# Designing a minibinder against HmoA

The target was the heme-degrading monooxygenase HmoA from Actinomycetes.

Target sequence: MIEIGDLDRSAPYLARLQGSDDGQSVTLINTFVVLEGEIDKALDTWRRDSTVMRTKPGFISTQLHRSIGDSRVLTNVAVRESLTALRNAFSSEEFQSLLPLYPDGSIAYPVVVRKVAVPGVCVA

Starting binder: GKEKLEELLKEFEKIFEEYAKKNPDKAKFVQILLEFFKHVVERAAESEDEEESEERVRENFEFYLNMLQ

Predicted complex (target, then binder):
């Protein structure tokens, strides 16, 4: 059973999904770790669930990354038109029904983010 | 504590099983959600932080309940 780990325990992912929607795009950065020998199963499952996510309203982009080296860590960066659109896509029966296919012992650490301007370094 | 977590699990099971009876085409989907919530409750019961664990379970309960609407 894949689990959701929360990097910010004061603002768990599921609580963030139910938060106020200001109508602006959101970015999901989802890092997940799988057990030794399970990477190929995880990649196939991600292909299946992301195929579904691409068909749901508000989809902008997705890009899967794998940590370099002999790694069991994957990070997905996905953009969607609004928080409500992300919540609805995540909550869909079609997507949720695929989550049991992830290898047992998998843990996802999703964070919903937006760009932050840091003077002299980066713009939002 | 564990007693409140078990009460939440029983309430969740009742609501979602009744939904599945009224919506037989959703029975497989409901079983998936029951399994996820049961796992959340089991992990919460293993936690040493009882207040935080109960809050997390209630947040999950609310999230899954809203999926029925």
């Amino acid at each position: 059973m894949i689990e959701i780990g929360d990097l910010d325990r004061s603002a768990p992912y599921l609580a963030r999904l139910q938060g106020s929607d200001d109508g602006q795009s959101v970015t999901l950065i989802n890092t997940f770790v799988v057990l030794e020998g399970e990477i190929d199963k995880a990649l196939d499952t991600w292909r299946r669930d992301s195929t579904v996510m691409r068909t749901k309203p508000g989809f902008i982009s997705t890009q899967l990354h794998r940590s370099i080296g002999d790694s069991r860590v994957l990070t997905n960066v996905a953009v969607r038109e609004s928080l409500t659109a992300l919540r609805n896509a995540f909550s869909s029966e079609e997507f949720q029904s695929l989550l049991p296919l992830y290898p047992d012992g998998s843990i996802a650490y999703p964070v919903v983010v937006r760009k932050v301007a840091v003077p002299g370094v980066c713009v939002a | 504590g564990k007693e409140k977590l078990e009460e939440l699990l029983k309430e969740f099971e009742k609501i979602f099983e009744e939904y599945a009876k009224k919506n037989p085409d959703k029975a497989k989907f409901v079983q998936i959600l029951l399994e996820f919530f049961k796992h959340v409750v089991e992990r919460a019961a293993e936690s040493e932080d009882e207040e935080e664990s109960e809050e997390r379970v209630r947040e999950n309960f609310e999230f899954y309940l809203n999926m029925l609407q």

All structures and binding outcomes here were computed by a model, and none was measured.

## Along binder helices 2 and 3

The first candidate changed I to H at position 32 and R to T at position 56, and ranked worse than the parent sequence. On helix 2, I32 had covered target S97 and P100, whereas the more polar histidine met only P100. On helix 3, T56 lost faint contacts with target D6 and R9.

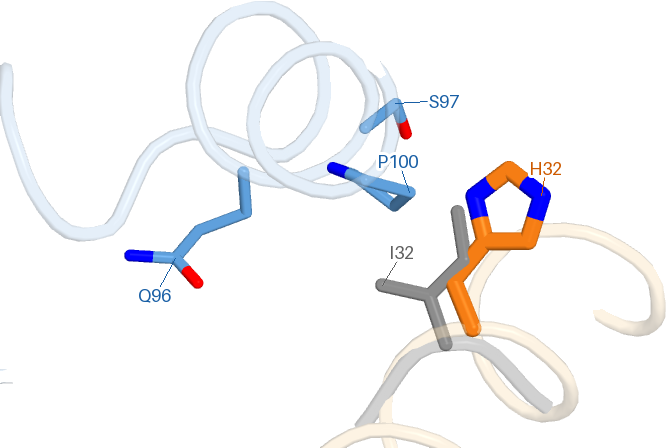
I to H at position 32, with the old side chain gray, the new orange, and target Q96, S97 and P100 blue. Here and below, any dashes link polar atoms that lie close in one sampled model; a bond that most other predictions lack is treated as absent in the text.

Editing K to R at position 26 and F to I at position 63 left predicted binding about unchanged. Loop residue R26, still positive, kept the salt bridge to target E93. On helix 3, the smaller I63 retained target L14 and Q18 but lost L17 and F90. Binder M67 reached F90, perhaps compensating. Neither edit was kept.

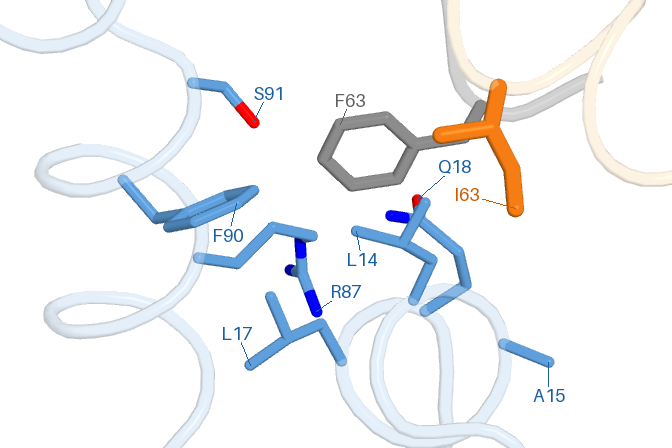
F to I at position 63, near target L14, L17, Q18 and F90.

With E to D at position 35 and K to E at position 38, predicted binding was weaker. Binder E35 had only grazed target M1, and neither new residue held a contact. The binder sat differently, possibly because helix 2 became more negative, but direct contacts explained little.

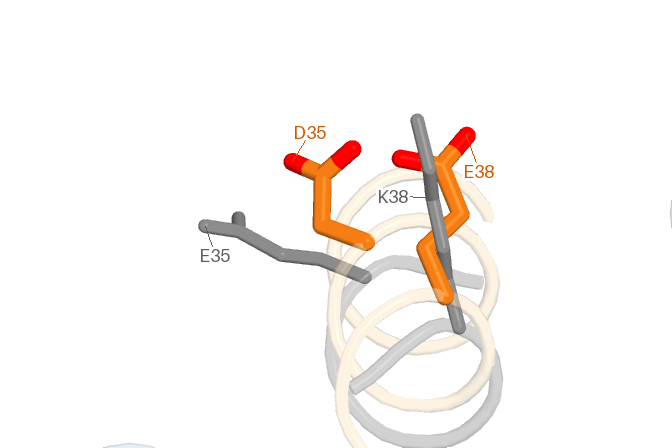
E to D at position 35 and K to E at position 38, with the old binder overlaid on the new pose.

A candidate carrying F to M at position 36 and M to I at position 67 ranked better and became the parent sequence. Flexible M36 kept target M1 and P100, with less contact at L99, while I67 preserved contacts with target S91 and Q96. Binder F63 traded target L17 and Q18 for S91. The helices may have settled more comfortably, though neither edit was isolated.

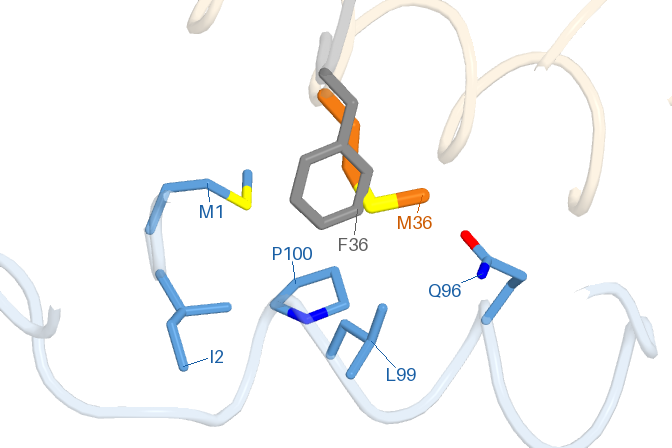
F to M at position 36, near target M1, L99 and P100.

Changing H to M at position 39 and Y to L at position 64 made binding far less likely, by the model. Binder H39 had rested against target M1, and Y64 had brushed target Q96. The candidate could not be placed reliably, leaving the cause unclear.

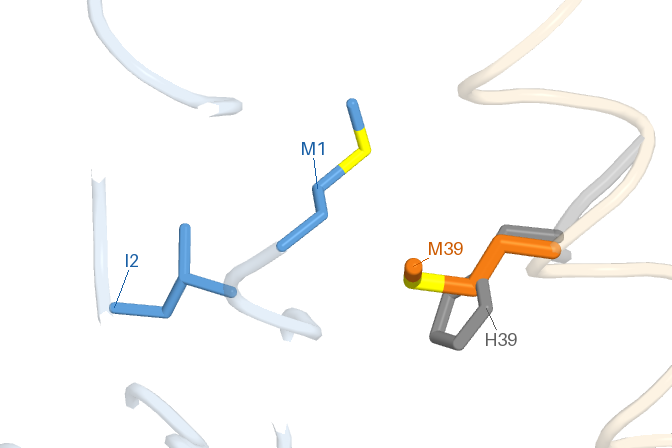
H to M at position 39, near target M1 and I2.

Next came E to I at position 59 and E to S at position 62, both on helix 3, and predicted binding was stronger. E59 had touched target P12 while holding a negative charge near target D6. Isoleucine removed that likely repulsion and spanned the target's nonpolar P12, L14 and A15. S62 only grazed target Q18, so I59 offered the more plausible, though unproven, explanation. Both edits were carried forward.

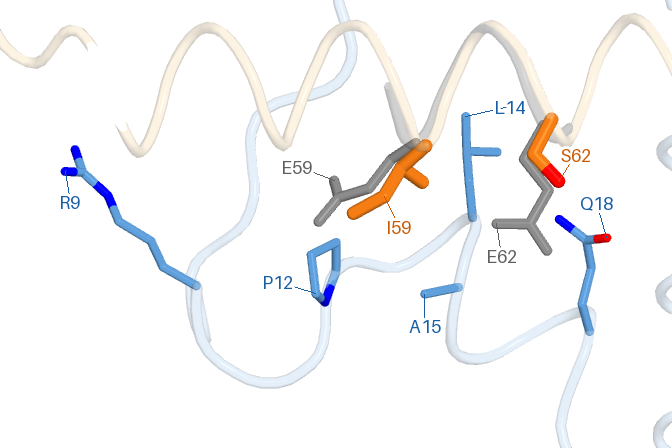
E to I at position 59 and E to S at position 62, near target P12, L14, A15 and Q18.

## The target surface from F90 to P100

The candidate with I to Q at position 32 and S to P at position 62 ranked far worse. Polar Q32 lost target P100 and scarcely reached S97. P62 still brushed target Q18, but proline lacks a backbone hydrogen-bond donor and may have disturbed helix 3.

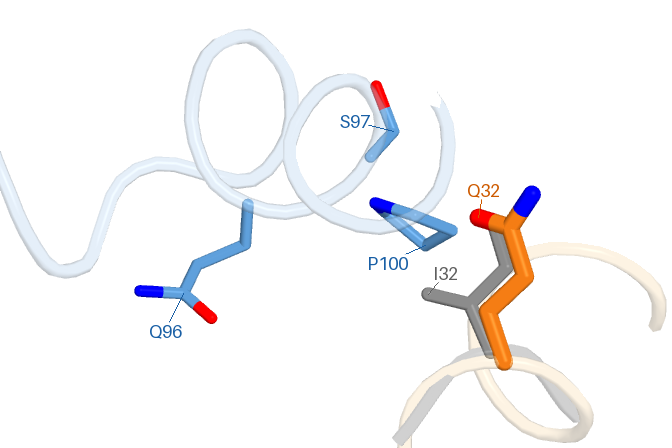
I to Q at position 32, near target S97 and P100.

After F to K at position 29 and E to A at position 35, predicted binding was much weaker. The F29 ring on helix 2 had lain against target E93 and Q96. Lysine hardly met E93 despite its opposite charge, and binder K26 lost its salt bridge there. Binder I59 also lost target L14 and A15, while position 35 remained marginal.

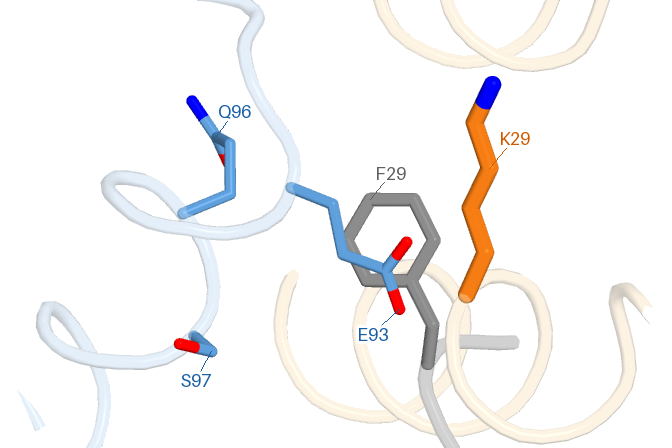
F to K at position 29, near target E93, Q96 and S97.

Pairing F to N at position 29 with N to L at position 66 ranked far worse. N29 kept the ring's partners and hydrogen-bonded to target Q96. L66 exchanged a hydrogen bond with target Q18 for packing against L14, L17 and Q18. However, the binder shifted and lost its salt bridges to target E93 and E3, which may have outweighed these gains and a new bridge to target R9.

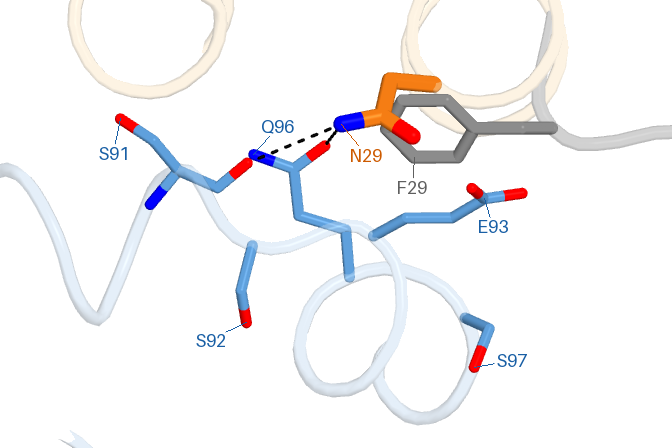
F to N at position 29, near target E93 and Q96.

Edits of I to V at position 32 and F to Y at position 63 gave much weaker predicted binding. Shorter V32 lost target S97. Y63 kept target L14 and F90, lost S91, reached I4 and hydrogen-bonded to Q96. The binder moved, perhaps to accommodate the hydroxyl, and salt bridges to target E93 and R9 broke.

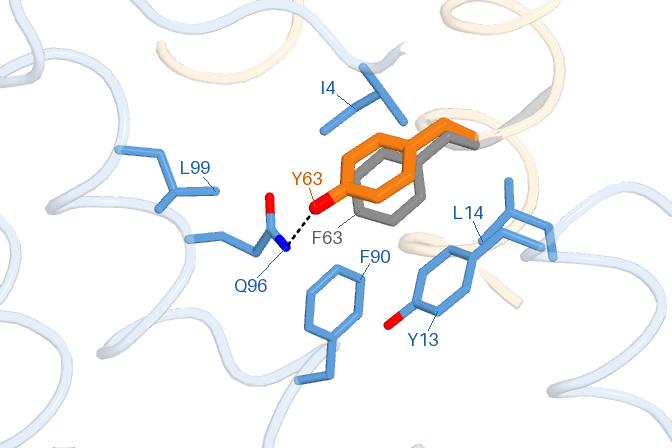
F to Y at position 63, near target I4, L14, F90 and Q96, with the old binder overlaid on the new pose.

## The target's N-terminal stretch and the binder's ends

With F to K at position 29 and R to K at position 56, the model found binding far less likely. K56 replaced a salt bridge to target D6 with a hydrogen bond to the backbone of target I4. K29 again made little contact, and binder K26 again lost its bridge to target E93.

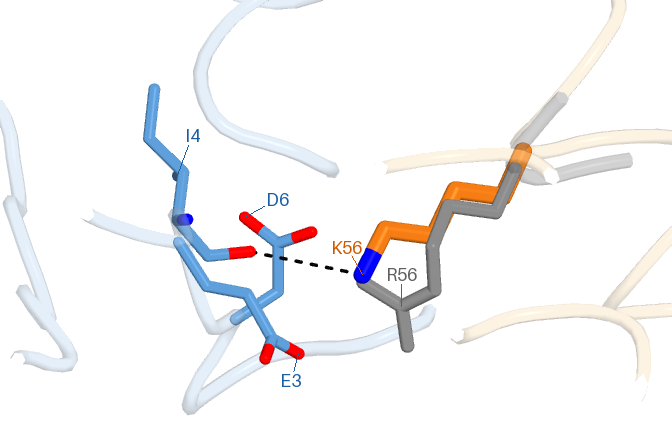
R to K at position 56, near target E3, I4 and D6.

Combining M to S at position 36 with R to K at position 56 ranked about the same, and the parent sequence stayed. Small S36 gave up packing around target P100 and merely brushed M1, while K56 again reached target I4. This tolerance suggested that K29 had driven the previous loss.

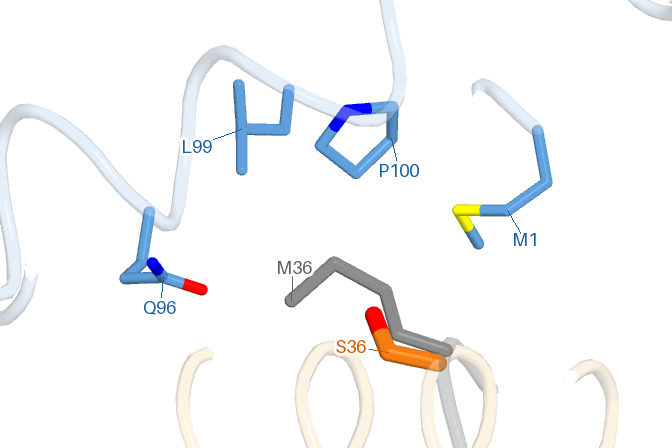
M to S at position 36, near target M1, L99 and P100.

A candidate with G to S at position 1 and L to I at position 68 ranked better, becoming the parent sequence. Neither position held a target contact before or after, and binder N66 lost its hydrogen bond to target Q18. The contacts did not explain this gain.

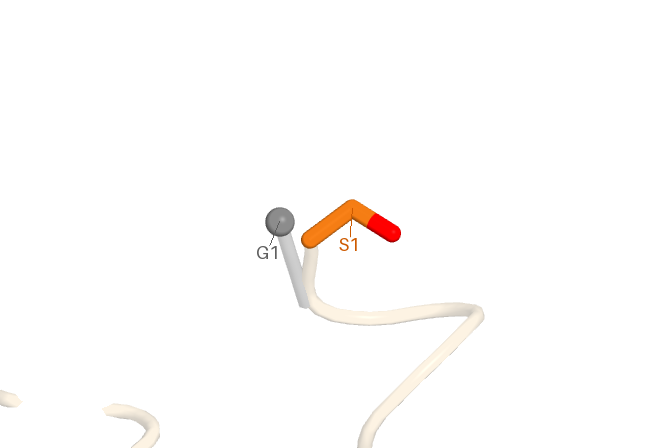
G to S at binder position 1.

## Around target L14, Q96 and P100

Changing F to K at position 29 and F to L at position 63 made predicted binding much weaker. F29 had covered target E93 and Q96, and F63 had met target L14, F90 and S91. Without either ring, the model found no dependable placement.

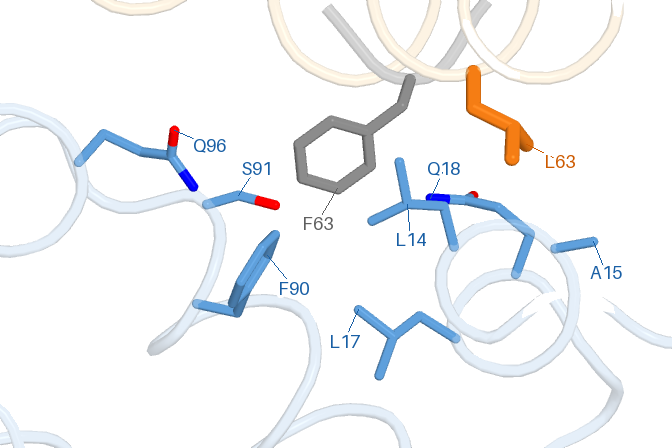
F to L at position 63, near target L14, F90 and S91.

The pairing of F to K at position 29 with F to Q at position 63 ranked far worse, again with uncertain placement. Polar glutamine seemed poorly suited to target L14 and F90, but K29 in both candidates obscured the role of position 63.

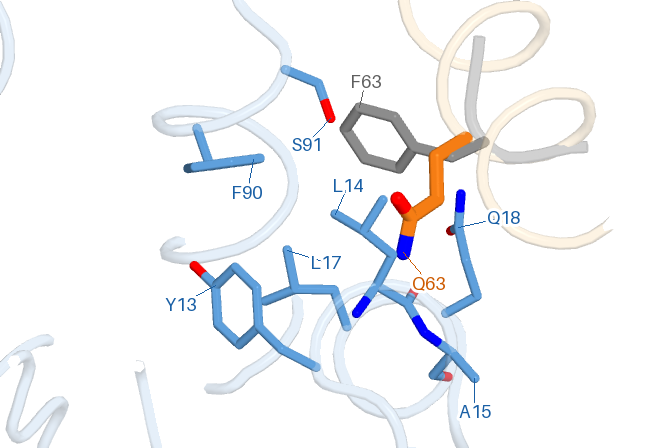
F to Q at position 63, near target L14, F90 and S91, with the candidate overlaid on the earlier pose.

With I to V at position 32 and M to K at position 36, binding became far less likely, by the model. V32 again lost target S97. K36 left target P100 and formed a salt bridge with D104, while the binder shifted and its F29 left target E93 and Q96. The new charge may have drawn helix 2 out of place, although V32 had accompanied a shift before.

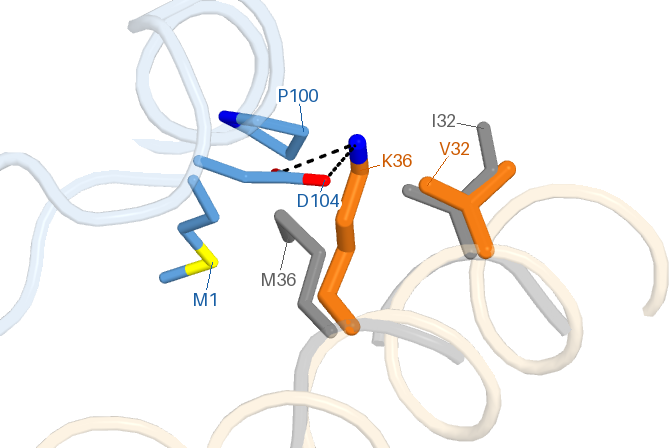
M to K at position 36 and I to V at position 32, near target M1, P100 and D104, with the old binder overlaid on the new pose.

Editing I to Y at position 32 and I to V at position 67 gave weaker predicted binding. Bulky Y32 kept target P100 but lost S97, while V67 retained target S91 and Q96. Binder I59 also lost target P12, suggesting a poorer fit beyond the edited sites.

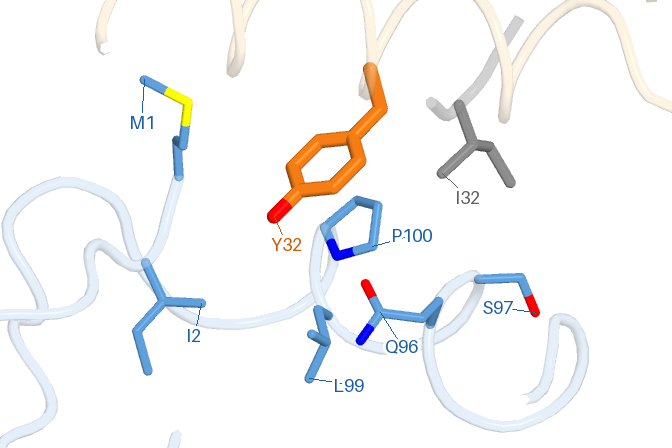
I to Y at position 32, near target S97, L99 and P100.

## The whole interface

The best design overall was: SKEKLEELLKEFEKIFEEYAKKNPDKAKFVQILLEMFKHVVERAAESEDEEESEERVRINFSFYLNIIQ

It ranked far better than the start, with a confidently predicted interface, and carried the new residues S1, M36, I59, S62, I67 and I68.

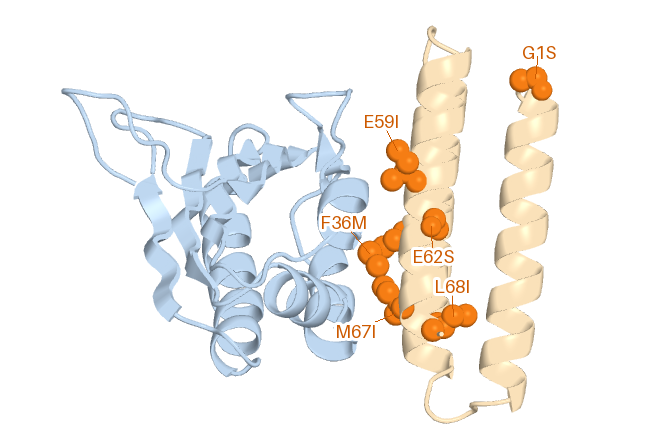
The final complex, with the target pale blue, the binder pale orange, and side chains changed from the start as orange spheres.

The predictions favored a nonpolar face across two binder helices. On helix 2, that meant phenylalanine at position 29 against target E93 and Q96, and isoleucine at 32 spanning target S97 and P100. Binder M36 and H39 met target M1, with serine apparently tolerated at 36. On helix 3, it meant isoleucine at 59 against target P12, L14 and A15, phenylalanine at 63 against target L14, F90 and S91, and isoleucine at 67 beside target S91 and Q96. Around this face, binder K26, R43 and E52 paired with the opposite charges of target E93, E3 and R9, respectively.

Although edits always came in pairs, the predictions argued against replacing binder F29 or I32, and more tentatively against lysine at 36, an acid at 59, proline at 62 or tyrosine at 63. They favored preserving the existing fit over gaining a hydrogen bond or salt bridge in a shifted pose.